# Editing a minibinder against an Acetobacteraceae lytic transglycosylase

A lone tyrosine marked the binding site, its ring touched by both a loop and a helix of the starting minibinder. It belonged to the target, a lytic transglycosylase domain-containing protein from Acetobacteraceae, whose sequence here may cover only one domain. No experiment stood behind the structures or binding outcomes below; all were computed predictions.

Target sequence: MCAQPLAIKDFGQLALKCGPNVAPITLASIAQTESGFDPFLVHDNNTKKAFNLETDAEAAELASRLISIGHSVDLGLMQINSHNLPALGLRVQDAFDPCVSIGAASIILSDTYVGVSSRRLTPC

Starting binder, 66 residues: MSERDKRLKRIAEKIVENAAKLYEEHPELDEYGPIPFNPKDLKDPKKREEFAEFLYEYLAKIHLPR

Folding the sequences together gives this model.
């Protein structure tokens, strides 16, 4: 039995709180496409299998086991890949907190946006 | 182009489609943080393509395994 997805209204409130540098519509469209707003989704890139867990603890336990055997996994609401966790200063369990997941995605979106803007502004 | 790159491009295009639908249904979601793009620009095919290319770069970072 899967945990219920976040309602769009609840996601919007979290987006304003946890990812304020990015428009909530951008974050919502990503979350809808990536996870269907499921905060406990684990996608194993090595086996191509998706797991919809009921709790953050179950999701973190499964994800940690898969990582320990060398698998690449996409974690939680925004589907942050496990290899991003060290640079973001996050533990595996943190990726299943919806606010943390939104914040992580916002950082990567902001870095991507700065990269694009810098290319346009860099003198040649 | 690799199958991973094709998949990421398809996901990026789907995100743009979903953004357009969400904007129609929930216009209040566009209030703050115009990064990366202004939702009003989704009517312009050129701006939609720019948004999709940006999302592809983001997806390549978020889903790291090459």
């Amino acid at each position: 039995m899967c945990a219920q997805p976040l309602a769009i209204k609840d996601f919007g409130q979290l987006a304003l709180k946890c990812g304020p540098n990015v428009a909530p519509i951008t974050l919502a469209s990503i979350a809808q496409t990536e996870s269907g707003f499921d905060p406990f989704l684990v996608h194993d890139n090595n086996t191509k299998k998706a797991f919809n867990l009921e709790t953050d603890a179950e999701a973190a336990e499964l994800a940690s086991r898969l990582i320990s055997i060398g698998h690449s996994v996409d974690l939680g609401l925004m589907q942050i890949n496990s290899h991003n966790l060290p640079a973001l200063g996050l533990r595996v369990q943190d990726a299943f907190d919806p606010c943390v997941s939104i914040g992580a995605a916002s950082i990567i979106l902001s870095d991507t946006y700065v990269g694009v803007s810098s290319r346009r502004l860099t003198p040649c | 182009m690799s199958e991973r790159d094709k998949r990421l491009k398809r996901i990026a295009e789907k995100i743009v489609e979903n953004a357009a639908k969400l904007y129609e249904e929930h216009p209040e979601l566009d209030e703050y943080g115009p990064i990366p793009f202004n939702p009003k620009d989704l009517k312009d095919p050129k701006k939609r393509e720019e948004f999709a290319e940006f999302l592809y770069e983001y997806l390549a970072k978020i889903h790291l395994p090459r």

The binder's helix 1 lay along target A28 to T33, the loop after it crossed target V22 to T26, and helix 3 covered a largely nonpolar patch around target I108, L109 and the tyrosine, Y113. Each mutant was made from the baseline, the best design so far, and compared with it.

## Helix 1 and the loop beside it

The I15H, I35V mutant had far lower predicted affinity than the baseline. Binder I15, in helix 1, had rested against target S29, I30 and T33. In the loop, binder I35 had touched target V22 and Y113 and shared a backbone hydrogen bond with A23. The mutant could not be placed reliably on the target, leaving no new contacts to show which edit was responsible. Neither was kept.

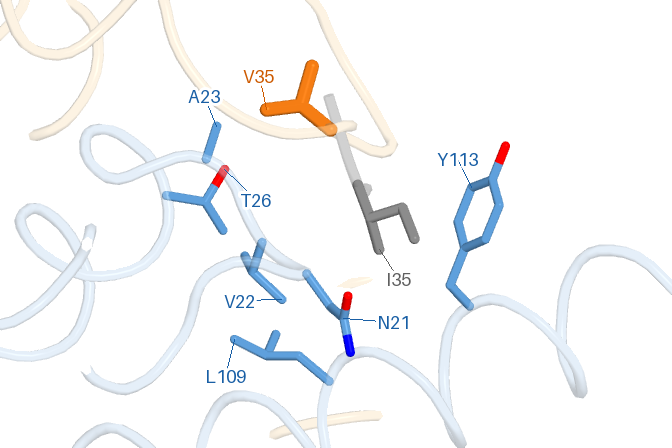
Binder edit I35V near target V22, A23 and Y113, with the old side chain in gray, the new one in orange and target residues in blue. In every panel, a dashed line is a polar contact in that particular model; the discussion ignores those that don't recur across predictions.

With I11P and I15V, both in helix 1, modelled engagement of the target persisted about unchanged. Proline only grazed target T33, as isoleucine had, while V15 preserved the contacts with target S29, I30 and T33. Valine shares isoleucine's branch at the beta carbon, next to the backbone, which may have let it fit the same space. The baseline stayed.

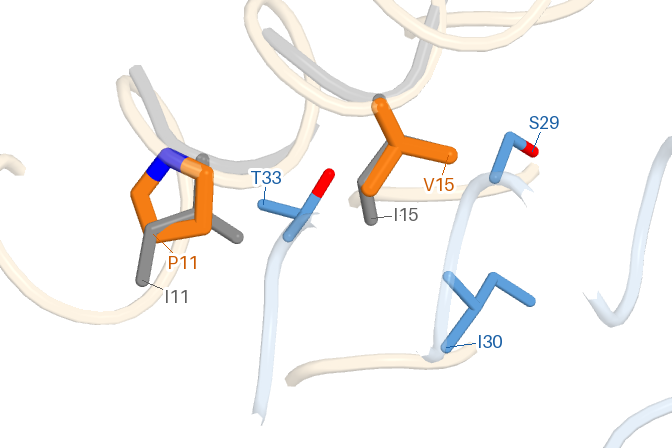
Binder edits I15V and I11P beside target S29, I30 and T33.

## The helical faces and their neighbors

In the L22V, I62H mutant, predicted recognition of the target was far poorer. In helix 1, position 22 exchanged target A28 and S29 for I25. Near the end of helix 3, binder I62 had nestled against target I80 and I108 while its backbone hydrogen-bonded to N81 and N84. Histidine kept I80 and bonded to the backbone of target Q79, but lost the rest. A polar ring probably suited this nonpolar spot badly, although L22V may have shared the cost. Both edits were dropped.

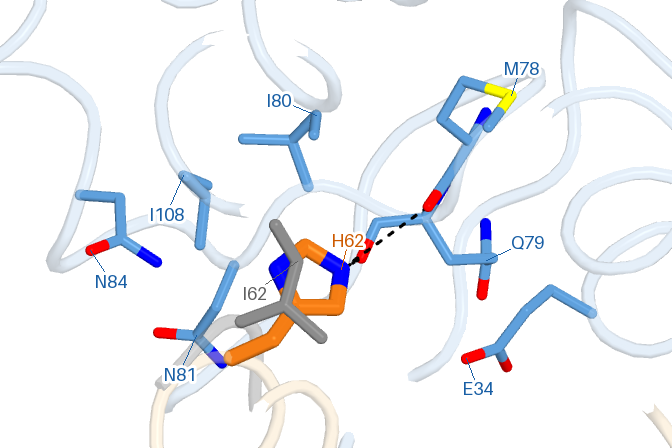
Binder edit I62H among target Q79, I80, N81, N84 and I108.

For Y58T with L64Q, the computed consequence was worse binding. Binder Y58, in helix 3, had spanned target I30, I108, L109 and T112, whereas threonine reached only L109. In the binder's tail, L64 had leaned on target H83 and N84, but glutamine merely brushed S72 and N81. Both edits removed nonpolar surface, so either could have contributed, and neither was retained.

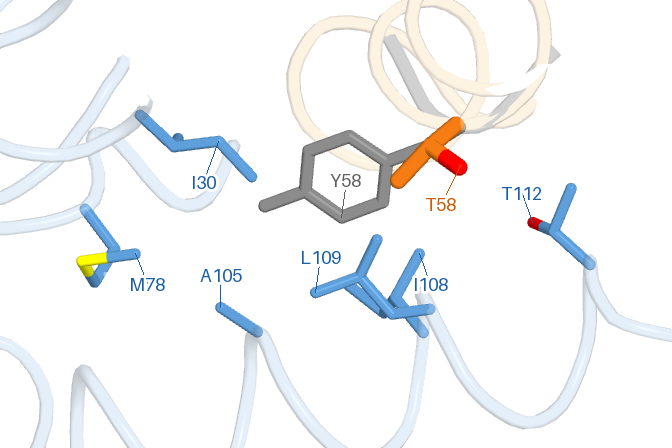
Binder edit Y58T facing target I30, I108, L109 and T112.

Y23L and Y58L together produced far looser predicted binding than the baseline. In helix 1, L23 made firmer contact with target I25 than tyrosine had. Binder L58 held target I108 and L109 but gave up I30 and T112. The reduced coverage was a plausible cause, though the loss of Y23 might also have disturbed the binder's own fold. The pair was discarded.

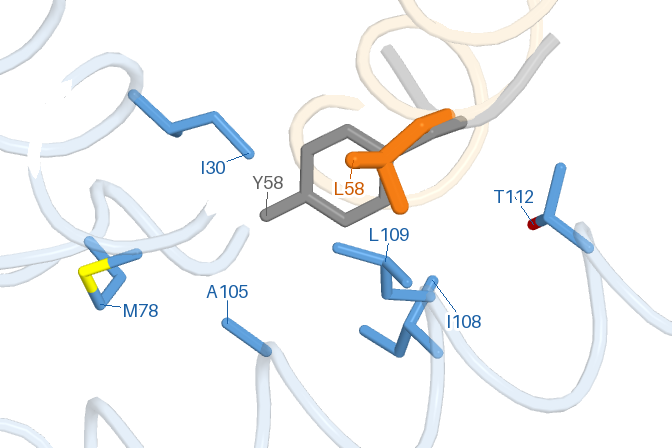
Binder edit Y58L with target I30, I108, L109 and T112.

The entry for L29V with I62Q was unfavorable for predicted binding. In the loop, V29 stayed against target P24 and I25 but lost leucine's contact with I8 and its backbone hydrogen bond with I25. Binder Q62 still reached target I80 and I108 and hydrogen-bonded to Q79 and N84, yet the backbone pairing with N81 disappeared, as it had with histidine. The new polar contacts apparently did not repay the losses at the two sites, and the baseline stood.

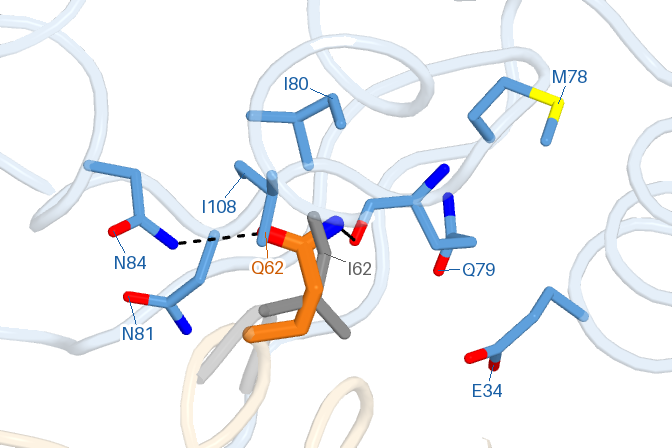
Binder edit I62Q surrounded by target Q79, I80, N81, N84 and I108.

The I11G, Y58L mutant's expected affinity was lower than the baseline's. Position 11 remained at the fringe of target T33. This time binder L58 reached target T112 as well as I108 and L109, but it again missed I30, suggesting that leucine was too short to bridge the patch. Glycine may also have destabilized helix 1. Neither edit was carried forward.

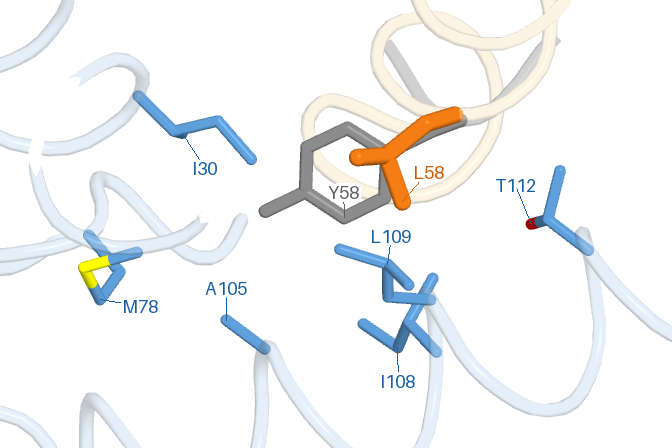
Binder edit Y58L opposite target I30, A105, I108, L109 and T112.

With N18T alone, predicted engagement remained much the same. Like asparagine, threonine at this helix 1 position touched target Q32 and hydrogen-bonded to T33, and it added a contact with S29. Its hydroxyl appeared to be an adequate substitute for the amide, but offered no clear gain, so N18 stayed.

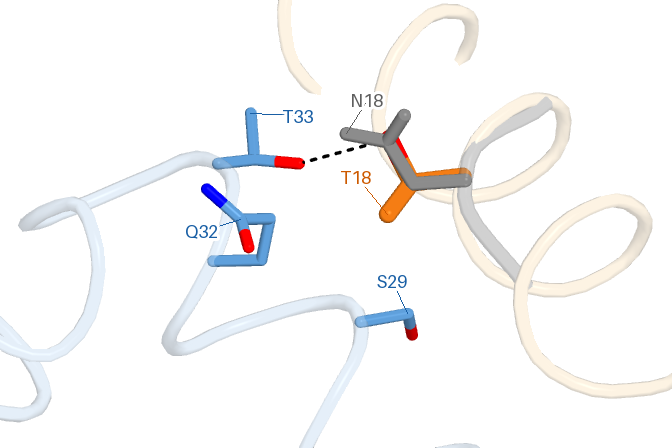
Binder edit N18T next to target S29, Q32 and T33.

In the I62V, L64I mutant, modelled recognition was essentially intact. Binder V62 preserved the contacts with target I80 and I108 and the backbone hydrogen bonds to N81 and N84, consistent with a preference for a branched nonpolar side chain. Binder I64 left target H83 and N84 and only skimmed N81, suggesting that the leucine's contacts were dispensable. The baseline was unchanged.

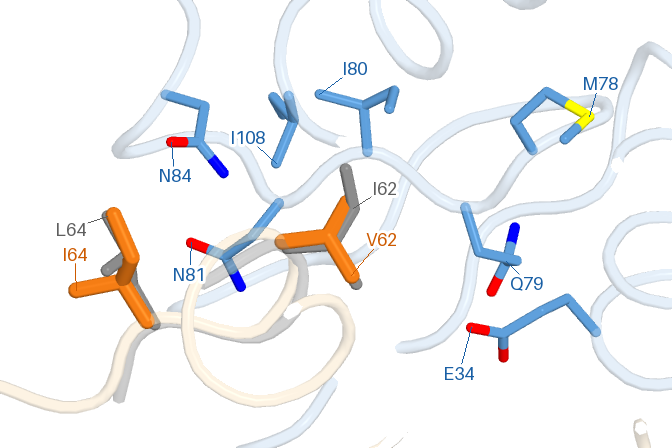
Binder edits I62V and L64I near target I80, N81, N84 and I108.

The consequence of F54N was a decline in predicted binding. From helix 3, phenylalanine had covered target L109, T112 and Y113, while asparagine retained only Y113. The salt bridge from binder E57 to target R119 also vanished. As the only edit, F54N accounted for the decline, probably because a small amide could not replace the ring's broad nonpolar surface. F54 was retained.

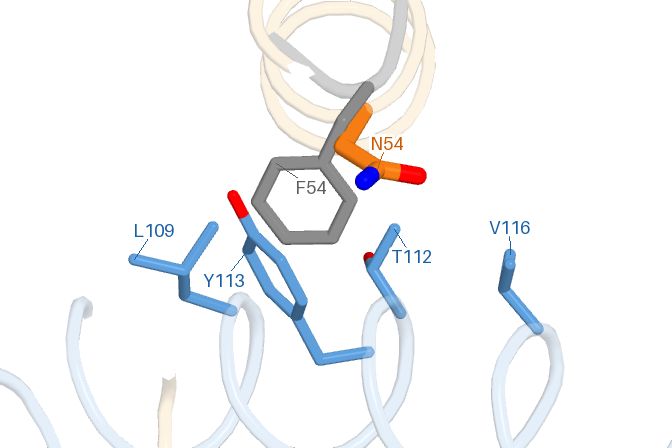
Binder edit F54N against target L109, T112, Y113 and V116.

I15L produced far looser computed binding than the baseline. Isoleucine had fitted against target S29, I30 and T33, but with leucine no dependable bound arrangement emerged. The two residues are equal in size and differ in where they branch. Since valine had been tolerated and the histidine-bearing mutant had not, the site seemed to need a compact, beta-branched shape. The edit was rejected.

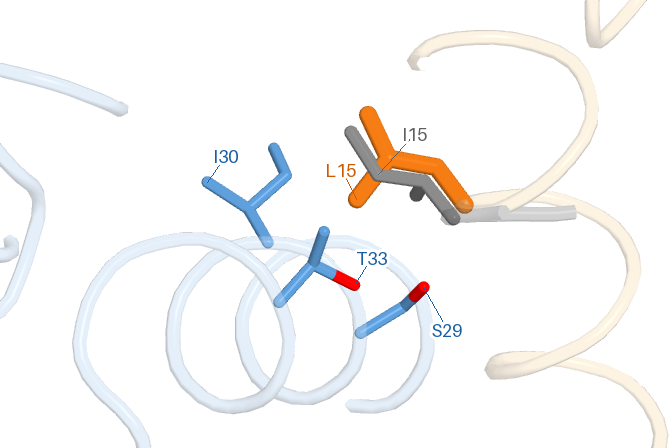
Binder edit I15L alongside target S29, I30 and T33.

## The loop and the flanks of the helices

The entry for H26Q with E50D was roughly neutral for predicted binding. In the loop, glutamine touched target I8 just as histidine had. In helix 3, D50 turned a marginal contact with target R120 into a salt bridge. Exposed charge pairs often contribute little because water competes for both partners, which may have applied here. Neither edit was adopted.

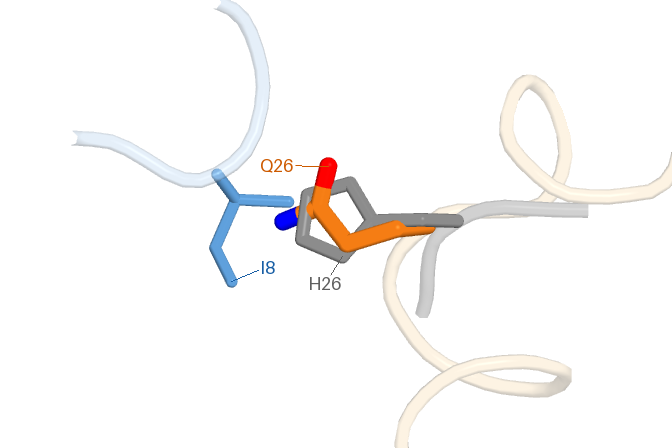
Binder edit H26Q beside target I8.

The G33A mutant's predicted affinity was higher than the baseline's. Glycine had only hovered near target P20 to A23, whereas alanine settled onto V22 and A23. The surrounding loop adjusted: binder P36 met target Y113, and binder F37 gained a contact with target I25 and a backbone hydrogen bond to T26, although binder L29 let go of target I8 and P24. The added methyl probably filled a small gap and restrained the loop. G33A became the baseline.

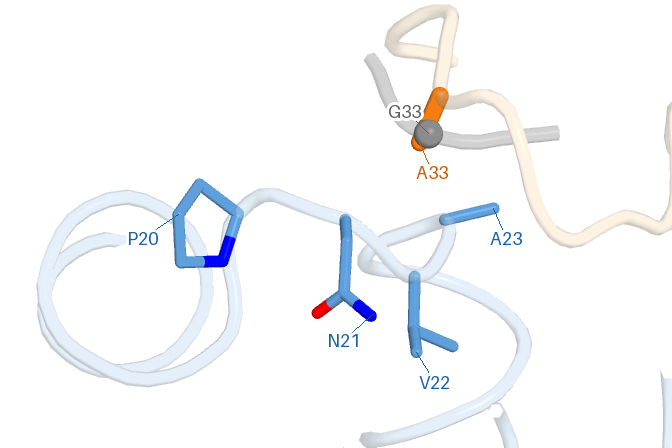
Binder edit G33A by target P20, N21, V22 and A23.

With E53D and Y58F in helix 3, computed engagement held about level. The shorter D53 lost the salt bridge to target R120. Binder F58 kept target I30, I108, L109 and T112, missing only A105, which tyrosine reached in this baseline. Set beside the threonine and leucine mutants, this suggested that the ring mattered more than its hydroxyl. The pair was not kept.

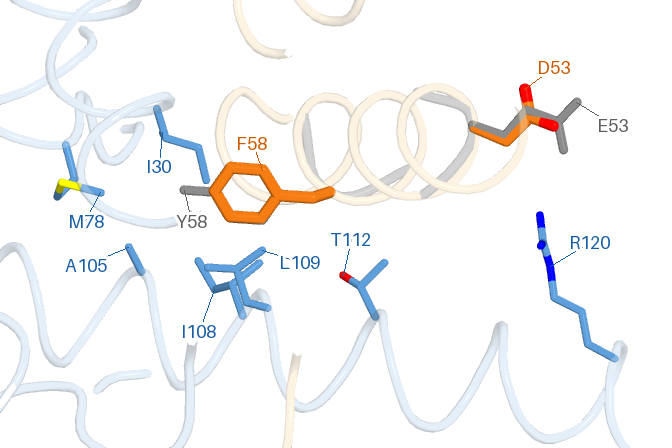
Binder edits Y58F and E53D with target I30, A105, I108, L109, T112 and R120.

In the A33L, E57F mutant, predicted recognition was poorer. Binder L33 added target N21 to alanine's contacts with V22 and A23. However, binder P34 lost its contact with target N21, and binder I35 and F37 lost backbone hydrogen bonds to target N21 and T26, respectively. In helix 3, F57 gave up the salt bridge to target R119 and scarcely reached T112 and V116. Leucine may have crowded the loop, but its effect could not be separated from phenylalanine's. Both were dropped.

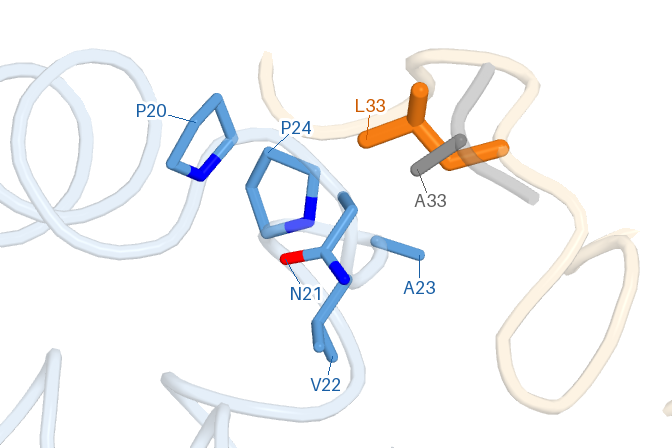
Binder edit A33L along target P20, N21, V22, A23 and P24.

For L22I with E31I, modelled binding improved. In this baseline binder L22 had touched target A28, S29 and Q32, and isoleucine traded Q32 for the nonpolar I8 and I25. In the loop, position 31 kept the same partners, target L16 and P24, but now offered them a hydrocarbon side chain in place of a charged one. Both edits plausibly matched the surface better, though neither was tested alone. They joined G33A in the baseline.

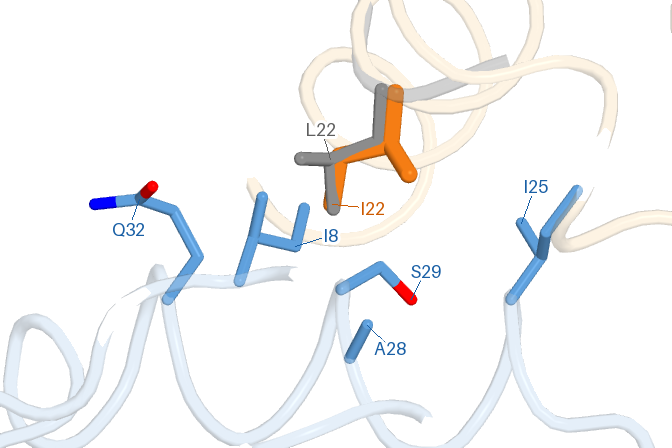
Binder edit L22I among target I8, I25, A28, S29 and Q32.

E57R and L64M together produced tighter predicted binding than the baseline. Binder R57 lost glutamate's salt bridge to target R119 and only grazed T112 and V116. In the tail, M64 lightly touched target S72 and N81, where leucine had brushed N81, H83 and N84. Binder I35 and F37 also lost some contact with the target. The contacts did not explain the gain, and neither edit could be credited alone. Both were carried forward.

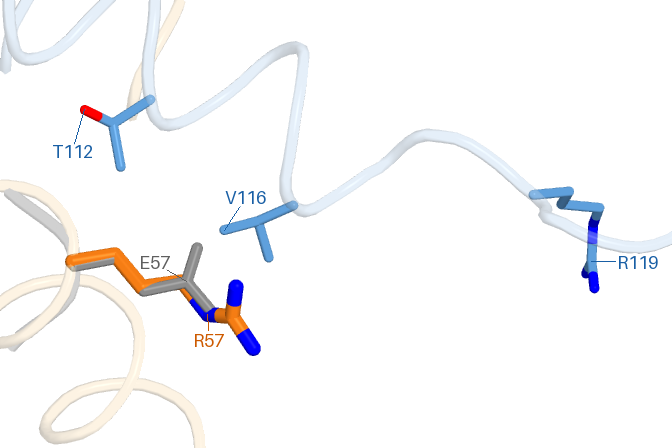
Binder edit E57R near target T112, V116 and R119.

## The interface as a whole

The best design carried L22I, E31I, G33A, E57R and L64M, and its predicted binding was far better than that of the start.

Final binder: MSERDKRLKRIAEKIVENAAKIYEEHPELDIYAPIPFNPKDLKDPKKREEFAEFLYRYLAKIHMPR

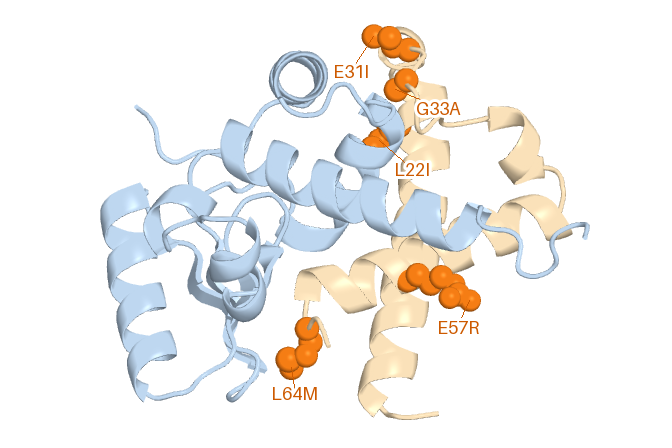
The whole final complex, with the target in pale blue, the binder in pale orange and side chains that differ from the start as orange spheres.

The predictions favored a nonpolar core with closely matched shapes. Binder position 15 suited isoleucine or valine against target S29, I30 and T33. Position 62 suited the same pair against target I80 and I108, with its backbone bonded to N81 and N84. Aromatic rings were preferred on helix 3: phenylalanine at 54 beside target Y113, and tyrosine or phenylalanine at 58 to reach from target I30 to I108 and L109. Around that core, the models favored alanine at binder 33 and, as a pair, isoleucines at 22 and 31. Binder 18 accepted asparagine or threonine as a hydrogen-bond partner for target T33.

Salt bridges to target R119 and R120 appeared dispensable, and binder R57 with M64 was favored for reasons that remained unclear. The clearest changes to avoid were leucine at binder 15 and asparagine at 54, each tested alone. On the weaker evidence of paired edits, the predictions also disfavored histidine at 15, polar residues at 62, smaller nonaromatic residues at 58 and a bulky side chain at 33.